The site on this target, cysteine-rich DPF motif domain-containing protein 1-like isoform X1 from Limulus polyphemus, posed a mixed chemical problem. Lysines and an arginine lay among leucines and phenylalanines, so a binder had to accommodate both positive charge and greasy surface. Every structure and binding effect described here was computed, not measured.

Target: MEQATGDENNDENCCRKFTCYMCGMTETFHYFGKRPPFLKSILFLEDVYLAKDPFSPAGEGIFLLLGGHCSLCKNIVCQAEECSIYFSKRFCLSCAKDNSLQFPPELRKAIKMSST

Starting antibody Fv: VH: DVQLQESGPSLVKPSQTLSLTCSVTGDSITSSSWSWIRKFPGNRLEYMGYVYNEEDMGYNPSLKSRISITRDTSKNQYYLDLNSVTTEDTATYYCANQDLDYWGQGTLVTVSA VL: DIVLTQSPATLSVTPGNSVSLSCRASQSVSNGLHWYQQKSHESPRLLIKFRAFLMSGIPSRFSGSGSGTDFTLSINSVETEDFGMYFCQQDSQLPFTFGGGTKLEIK

Backbone model:
């Protein structure tokens, strides 16, 4: 009997749906946490949701960052510019707009322009 | 609302292992990472480390040879084990969530012969 | 490790006056600097996230400012309930670190 590696653990750890609070985008995530075992050189400063790139070569998997939790309201948000902004940590665009003066001027433009 | 509560012995002898439990209510322990912090006499705070699961944890380098942080999802608890303690490990120990905005009440652990 | 140096170690103030508490980082922490209050026999209470984001339920007399390596917590018109310890904390780099604290006491 041979135990499945990585994939079985990824399924247990991340075989649930990721749904962005801001836009409703729904995807299957394969990993949640800071220290993915398949990316040994990376340690995230906050928990992230990762998904396998469906077009990556087998055994060489490229993972895509889906998003994370807003650092202020804790809602799950995707990394799309209209949904969240990253400034050392992830902030949903709603919280970013409510606190825009706390961000550098360059980011304030992005926060304001993402309203459509 | 998330609530955290530390439990464990208040007195540990030198060279033994300090073992503490954090009970989490109001949220599933699998929804985020969880931390241990300690406060020494003299008001110095030290971040000890975090756990998410058996392959995702991180420890303060000053403690990495002595510390283990683990969890039990069926009990919704996570644990601190600190090996080979000395009197310098006397402190109030806190559990806290990932963002350090929810803290337990803290538990004083004294290391004394 | 990023060292956070808080000054002064003790600050004596008459209620009604305003104060500023300093936190200096040994290297840039960007916006990853947070402020906590801790009173005797209590757990730390988060006052300000990300150098300047005031937490819900914290009085508006508290404010934060600064960037990079130099940060300030300001208390406008100190009240008797404000006395206690204040800590800064960084989460820009692991391990997370805390400042040595400033004791705010009645003059």
């Amino acid at each position: 009997m041979e135990q499945a590696t990585g994939d079985e653990n990824n399924d247990e750890n991340c075989c649930r749906k990721f749904t962005c609070y801001m836009c409703g985008m729904t995807e299957t995530f394969h990993y949640f946490g800071k220290r993915p075992p398949f990316l040994k050189s990376i340690l995230f400063l906050e928990d992230v949701y990762l998904a396998k790139d469906p077009f990556s070569p087998a055994g060489e998997g490229i993972f895509l960052l889906l998003g994370g939790h807003c650092s202020l309201c804790k809602n799950i948000v995707c990394q799309a510019e209209e949904c969240s902004i990253y400034f050392s940590k992830r902030f949903c665009l709603s919280c970013a707009k409510d606190n825009s003066l706390q961000f550098p001027p360059e980011l304030r433009k992005a926060i304001k322009m993402s309203s459509t | 609302d998330v609530q955290l509560q530390e439990s464990g012995p208040s007195l540990v002898k030198p060279s033994q292992t300090l073992s503490l439990t954090c009970s989490v209510t109001g949220d599933s322990i699998t929804s985020s990472s969880w931390s241990w912090i300690r406060k020494f006499p003299g008001n110095r705070l030290e971040y000890m480390g975090y756990v998410y699961n058996e392959e995702d944890m991180g420890y303060n380098p000053s403690l990495k040879s002595r510390i283990s942080i683990t969890r039990d999802t069926s009990k919704n608890q996570y644990y601190l084990d600190l090996n080979s303690v000395t009197t310098e490990d006397t402190a109030t120990y806190y559990c806290a969530n990932q963002d350090l905005d929810y803290w337990g009440q803290g538990t004083l652990v004294t290391v004394s012969a | 490790d990023i060292v956070l140096t808080q000054s002064p170690a003790t600050l004596s103030v008459t209620p009604g006056n305003s104060v500023s508490l300093s936190c200096r980082a040994s290297q840039s922490v960007s916006n990853g600097l947070h402020w906590y209050q801790q009173k005797s026999h209590e757990s730390p209470r988060l006052l300000i996230k990300f150098r300047a984001f005031l937490m819900s339920g914290i009085p508006s007399r508290f404010s934060g400012s600064g960037s990079g390596t130099d940060f300030t917590l300001s208390i406008n018109s100190v009240e008797t309930e404000d006395f206690g310890m204040y800590f800064c904390q960084q989460d820009s780099q692991l391990p997370f670190t805390f400042g040595g604290g400033t004791k705010l006491e009645i003059k």

H: and L: mark the binder's heavy and light chains, and unprefixed residues belong to the target. Numbering runs sequentially along each chain, without an antibody scheme.

## Round 1: H:Gly58→Asp/H:Gln98→Ser

In CDR-H2, H:Gly58 only grazed Arg35, while H:Gln98 in CDR-H3 hydrogen-bonded to Lys34 and lay against it. The variant was predicted to bind tighter than the starting design, and both substitutions were kept.

H:Asp58 formed a salt bridge with Arg35 and, along with H:Tyr50, gained contact with Leu43. H:Ser98 retained the hydrogen bond to Lys34. The new charge pair was a plausible source of the gain, though neither substitution was tested alone.

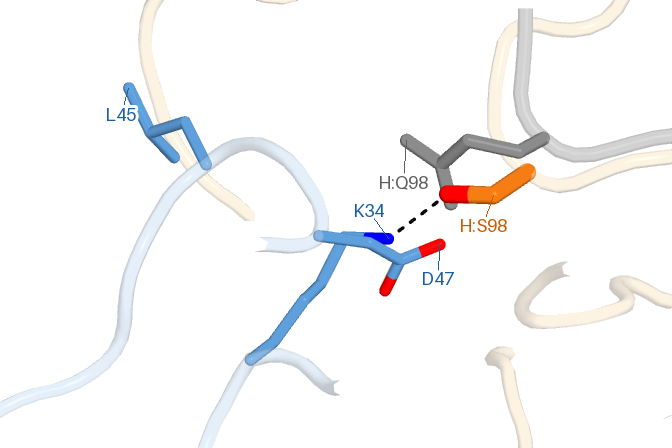
H:Gln98→Ser near Lys34, Leu45 and Asp47, with the old side chain gray, the new one orange and target residues blue. The close-ups each come from a single predicted structure, whose polar contacts are dashed; only those that persist from model to model count as bonds in the text.

## Round 2: H:Ser33→Ile/L:Phe53→His

H:Ser33 in CDR-H1 hydrogen-bonded to Asp47 through both side chain and backbone. L:Phe53 in CDR-L2 nestled among Leu72, Phe91, Asn99, Gln102 and Phe103. The model suggested that the pair left affinity far lower than before.

No reliable binding arrangement emerged. Isoleucine lacks serine's hydroxyl and histidine is more polar than phenylalanine, so either could have been responsible.

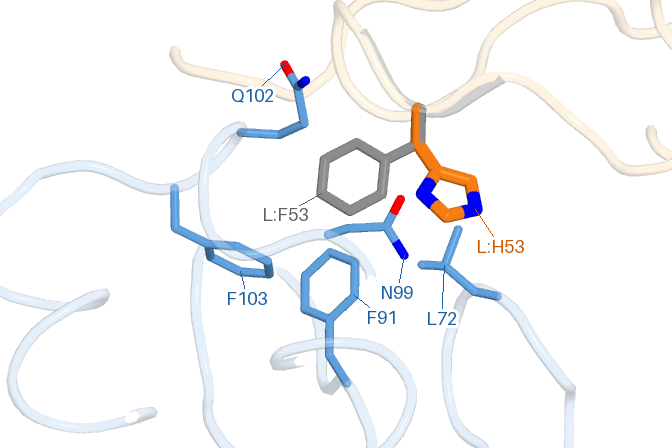
L:Phe53→His among Leu72, Phe91 and Phe103, with the variant overlaid on the earlier pose.

## Round 3: H:Asn53→Glu/H:Asp56→Tyr

Within CDR-H2, H:Asn53 had no stable contact. H:Asp56 hydrogen-bonded to Tyr31 and the backbone of Lys34 and Arg35, resting along Gly33 to Arg35. The substitutions seemed to diminish predicted affinity sharply.

The variant could not be placed with confidence. A compact carboxylate is well suited to accepting backbone hydrogen bonds, making its replacement by a bulky ring the likelier culprit.

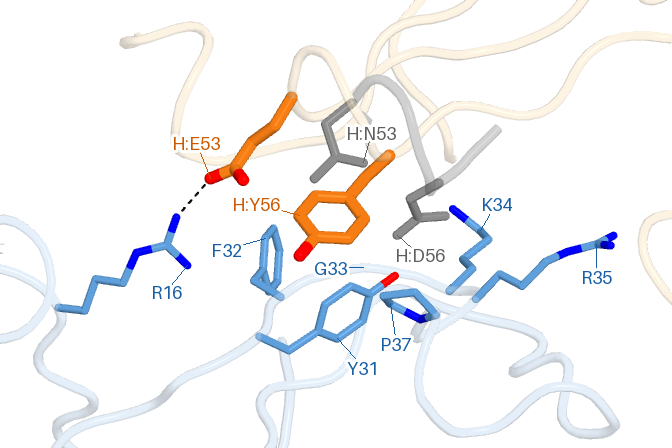
H:Asn53→Glu/H:Asp56→Tyr near Tyr31, Lys34 and Arg35.

## Round 4: H:Asn53→Ser

The unengaged H:Asn53 was next changed alone. This yielded a binder expected to grip about as firmly as the best design so far, and it was not kept. Serine found no lasting partner either, suggesting that the asparagine contributed little.

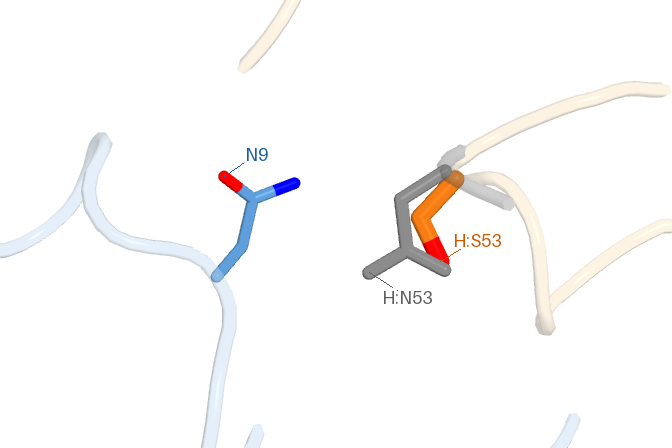
H:Asn53→Ser, shown with Asn9.

## Round 5: H:Ser31→Tyr/L:Asn31→His

H:Ser31 in CDR-H1 brushed Phe32 and His69. L:Asn31 in CDR-L1 leaned on Phe87 and hydrogen-bonded to its backbone and to Ser88. With these substitutions, predicted affinity fell.

H:Tyr31 only skimmed Phe32, and L:His31 still touched Phe87 but lost the hydrogen bonds. The backbone bond from H:Ser33 to Asp47 also disappeared. Polar contacts were apparently surrendered for little new packing, though the blame could not be divided.

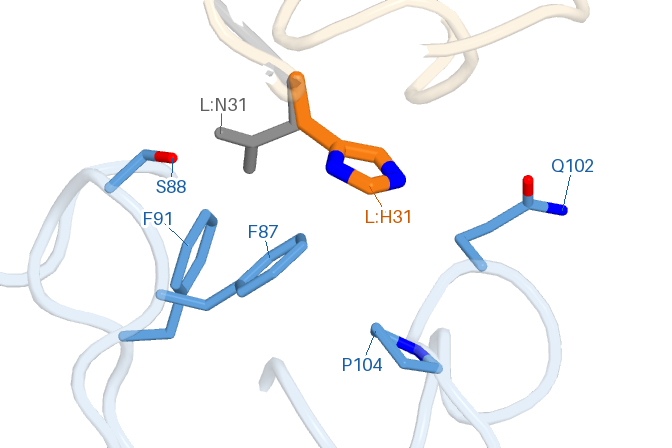
L:Asn31→His beside Phe87 and Ser88.

## Round 6: H:Ser33→Arg/L:Leu94→Met

H:Ser33 held Asp47, and L:Leu94 in CDR-L3 sat against Leu43 and Leu45. Versus the best design so far, this variant was predicted to bind far more weakly.

The model gave no trustworthy pose. Arginine can pair with aspartate, but might have been too long here, and close to the positive Lys34. Both larger replacements for H:Ser33 had accompanied steep losses, hinting at limited room, although each came with another substitution.

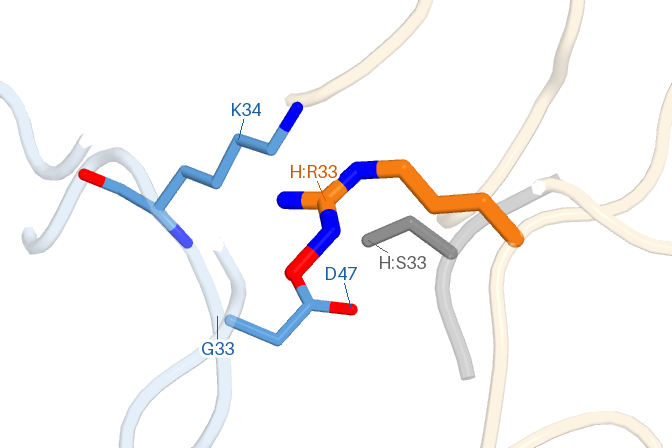
H:Ser33→Arg near Gly33, Lys34 and Asp47.

## Round 7: H:Ser31→Arg/L:Phe50→Met

H:Ser31 made only glancing contact with Phe32 and His69, whereas L:Phe50 in CDR-L2 covered Ser71, Leu72, Lys89 and Phe91. The model put affinity higher than before, and both substitutions were carried forward.

H:Arg31 hydrogen-bonded to His69 through its own backbone. L:Met50 left Ser71 and Leu72, kept Lys89 and Phe91, and reached Phe87, while framework residue L:Lys49 settled against Lys89. Flexible methionine may have fitted better than a rigid ring, but the gain could equally have come from the heavy chain.

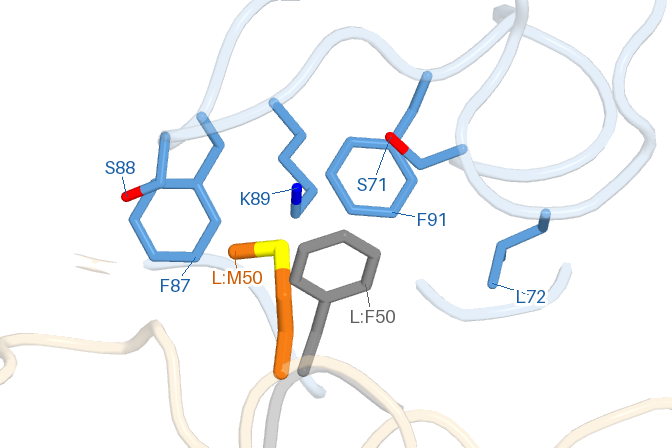
L:Phe50→Met near Phe87, Lys89 and Phe91.

## Round 8: L:Gly32→Leu

L:Gly32 in CDR-L1 had no side chain and no consistent target contact. Leucine seemed to enhance modelled affinity, and this variant became the best design so far.

L:Leu32 packed against Leu45, Ser88 and Lys89, probably filling vacant space and burying nonpolar surface, which a lysine's hydrocarbon stem also offers. That evidently outweighed the contacts lost between H:Asp56 and Gly33, L:Lys49 and Lys89, and L:Met50 and Phe87.

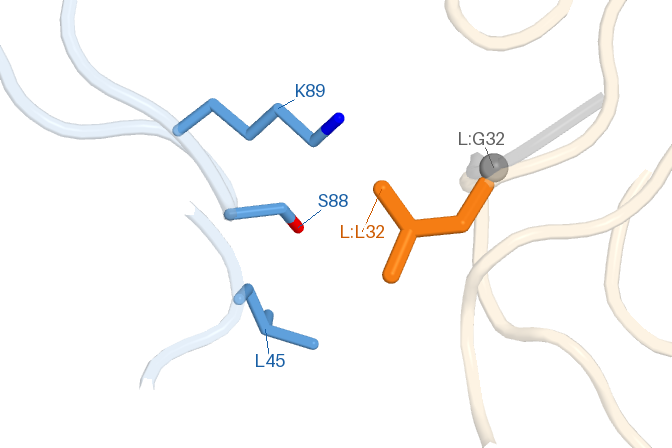
L:Gly32→Leu beside Leu45, Ser88 and Lys89.

## Round 9: H:Ser32→Asp

H:Ser32 in CDR-H1 lightly touched Phe32 and Asp47. Aspartate gave a binder predicted to hold on about as firmly, and it was not adopted. Its negative charge sat near Asp47 without a clear penalty, perhaps because water screened the repulsion.

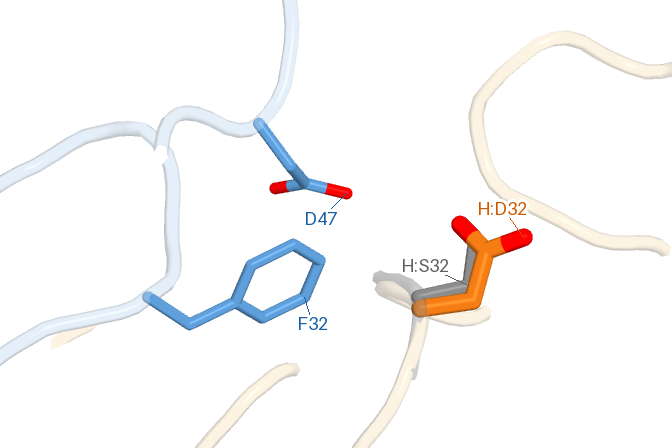
H:Ser32→Asp near Phe32 and Asp47.

## Round 10: H:Asp56→Tyr/H:Met57→Glu

H:Asp56 was bonded to Tyr31 and the Lys34–Arg35 backbone, while neighbouring H:Met57 just grazed Arg35. With this pair, computed affinity dropped.

Neither new residue kept a dependable contact, even though glutamate might have paired with Arg35. As in round 3, losing the aspartate's hydrogen bonds was the likely cause, but the tyrosine was again not tested alone.

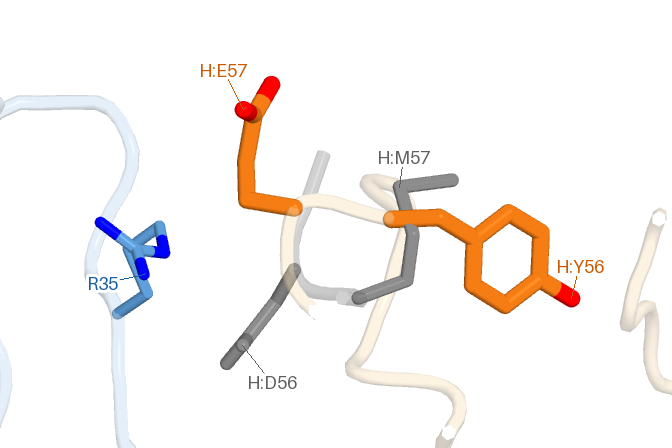
H:Asp56→Tyr/H:Met57→Glu near Arg35, with the old binder overlaid on the new pose.

## Round 11: H:Tyr50→Leu

H:Tyr50 in CDR-H2 lay against Lys34. The leucine variant was predicted to bind more weakly than the best design so far.

H:Leu50 made no steady contact. H:Tyr52 shifted from Phe32 to Lys34, Arg35 and Leu43, and H:Asp56 lost its hydrogen bonds to Tyr31 and the Lys34 backbone. The ring at H:50 thus appeared both to support the lysine and to keep its own loop in position.

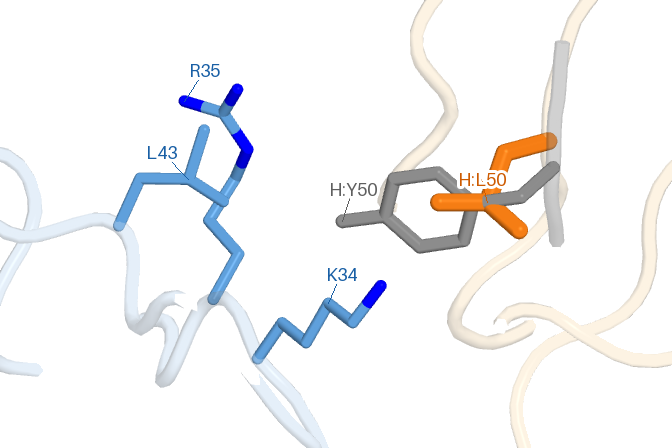
H:Tyr50→Leu near Lys34, Arg35 and Leu43.

## Round 12: H:Asp99→Tyr

H:Asp99 in CDR-H3 formed salt bridges with Lys74 and Lys89. The model suggested that tyrosine left affinity far below its previous level.

H:Tyr99 hydrogen-bonded to Glu46 and packed against it and Lys74. H:Ser98 switched from Lys34 to Asp47, and H:Asp101 stopped packing against Lys74. A neutral ring presumably could not replace a negative charge shared between lysines, whatever new contacts it made.

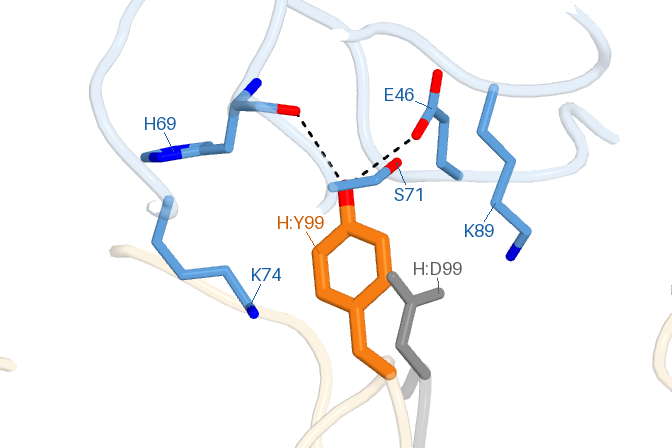
H:Asp99→Tyr near Glu46, Lys74 and Lys89.

## Round 13: H:Ser32→Asp/H:Glu55→Asp

H:Ser32 skimmed Phe32 and Asp47, and H:Glu55 in CDR-H2 skimmed Arg35 and Pro37. The substitutions seemed to leave predicted affinity intact, and neither was kept. H:Asp32 again sat near Asp47, while H:Asp55 only brushed Arg35, so both positions looked peripheral.

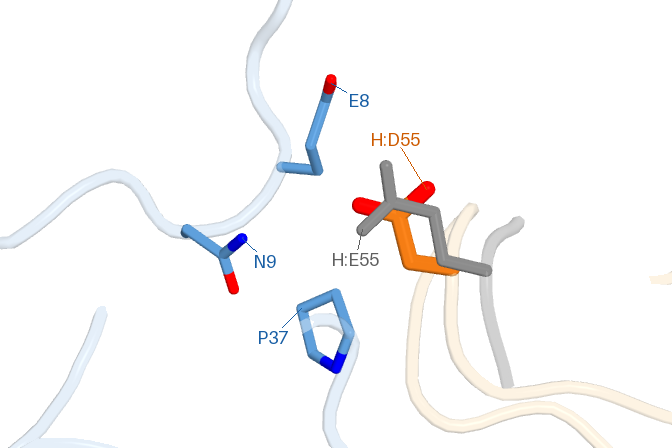
H:Glu55→Asp, shown with Glu8, Asn9 and Pro37.

## Round 14: H:Glu54→Pro/H:Met57→Tyr

In CDR-H2, H:Glu54 had no regular partner and H:Met57 made slight contact with Arg35. The resulting binder was expected to grip about as well as the best design so far, which stayed in place. Proline remained unengaged and tyrosine merely grazed Arg35, so neither rigidity nor bulk appeared to help.

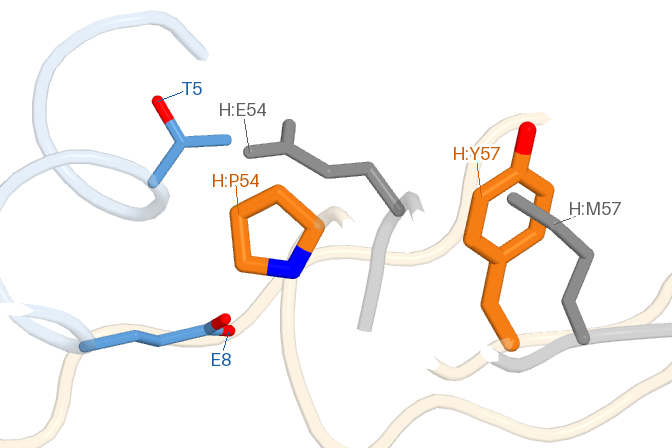
H:Glu54→Pro/H:Met57→Tyr, shown with Thr5 and Glu8.

## Round 15: H:Glu54→Pro/H:Glu55→Asp

H:Glu54 was free of steady contacts, and H:Glu55 lay at the fringe of Arg35 and Pro37. With both replaced, modelled affinity stayed about where it was, and the pair was dropped. H:Asp55 brushed Arg35 and H:Pro54 touched Glu8, a contact absent in round 14 and probably incidental.

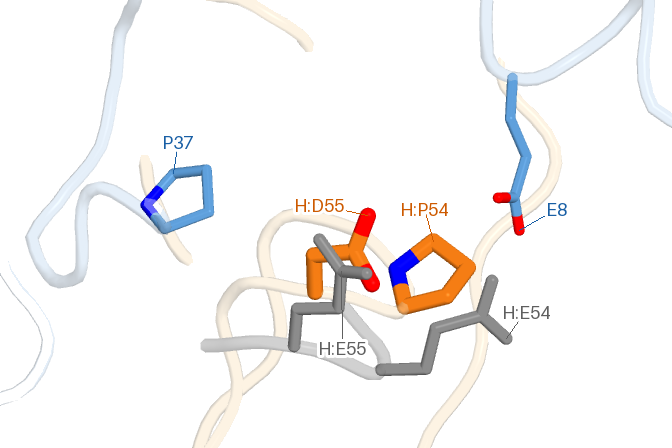
H:Glu54→Pro/H:Glu55→Asp near Glu8 and Pro37.

## Round 16: H:Glu55→Asp

H:Glu55, loosely touching Arg35 and Pro37, was now shortened on its own. The variant and the best design so far were predicted to bind about equally, so glutamate stayed. Aspartate kept the charge but formed no salt bridge with Arg35, which probably explained the indifference.

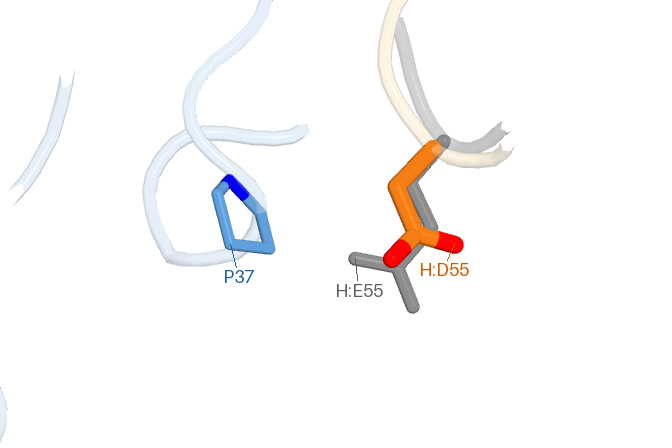
H:Glu55→Asp beside Pro37.

## Round 17: H:Ser98→Phe/H:Tyr102→Thr

In CDR-H3, H:Ser98 hydrogen-bonded to Lys34 and H:Tyr102 grazed Lys74. The model left affinity roughly unchanged, and these substitutions were not retained.

H:Phe98 packed against Lys34, which now hydrogen-bonded to H:Ser33, and H:Thr102 made no stable contact. H:Asp56 lost its bond to the Arg35 backbone and came near the like-charged Asp47. H:Asp101 no longer packed against Lys74, and L:Leu94 replaced L:Leu32 against Leu45. Gains and losses may simply have cancelled.

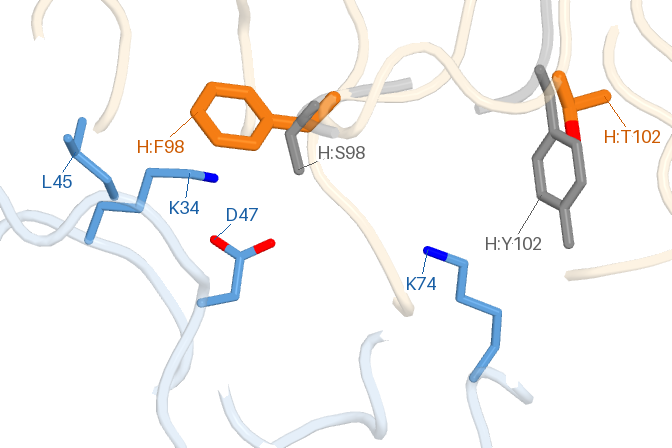
H:Ser98→Phe/H:Tyr102→Thr near Lys34, Asp47 and Lys74.

## What the predictions favored

The best design overall came from round 8 and carried H:Ser31→Arg/H:Gly58→Asp/H:Gln98→Ser/L:Gly32→Leu/L:Phe50→Met. It was predicted to bind far better than the start, with a confidently modelled interface.

Final design: VH: DVQLQESGPSLVKPSQTLSLTCSVTGDSITRSSWSWIRKFPGNRLEYMGYVYNEEDMDYNPSLKSRISITRDTSKNQYYLDLNSVTTEDTATYYCANSDLDYWGQGTLVTVSA VL: DIVLTQSPATLSVTPGNSVSLSCRASQSVSNLLHWYQQKSHESPRLLIKMRAFLMSGIPSRFSGSGSGTDFTLSINSVETEDFGMYFCQQDSQLPFTFGGGTKLEIK

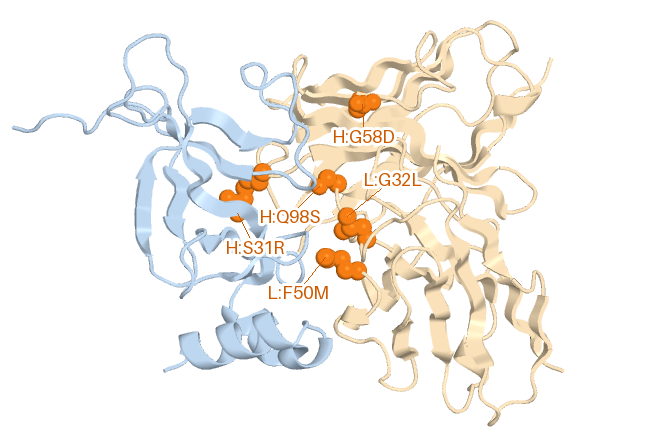
The final complex, with the target pale blue, the binder pale orange and side chains differing from the start as orange spheres.

The predictions favored carboxylates placed directly against the target's basic residues: H:Asp99 with Lys74 and Lys89, H:Asp101 with Lys74, L:Asp91 with Lys89, and H:Asp58 with Arg35. Of these, only H:Asp99 was tested alone. Compact polar side chains suited the hydrogen-bonding positions, with H:Asp56 at Tyr31 and the Lys34–Arg35 backbone, H:Ser33 at Asp47, and L:Asn31 at Ser88.

Nonpolar packing completed the fit. The clearest cases were leucine at L:32, against Leu45, Ser88 and Lys89, and tyrosine at H:50, against Lys34. L:Met50 and L:Phe53 covered the Phe91 patch, H:Tyr52 met Phe32, and L:Leu94 met Leu43.

The predictions argued against removing the charge at H:99 or the ring at H:50. Less certainly, because those substitutions came in pairs, they disfavored bulk at H:33 or H:56 and histidine at L:31 or L:53. H:32, H:53 to H:55, H:57, H:98 and H:102 tolerated some variation, but nothing beyond H:Gln98→Ser was worth keeping there.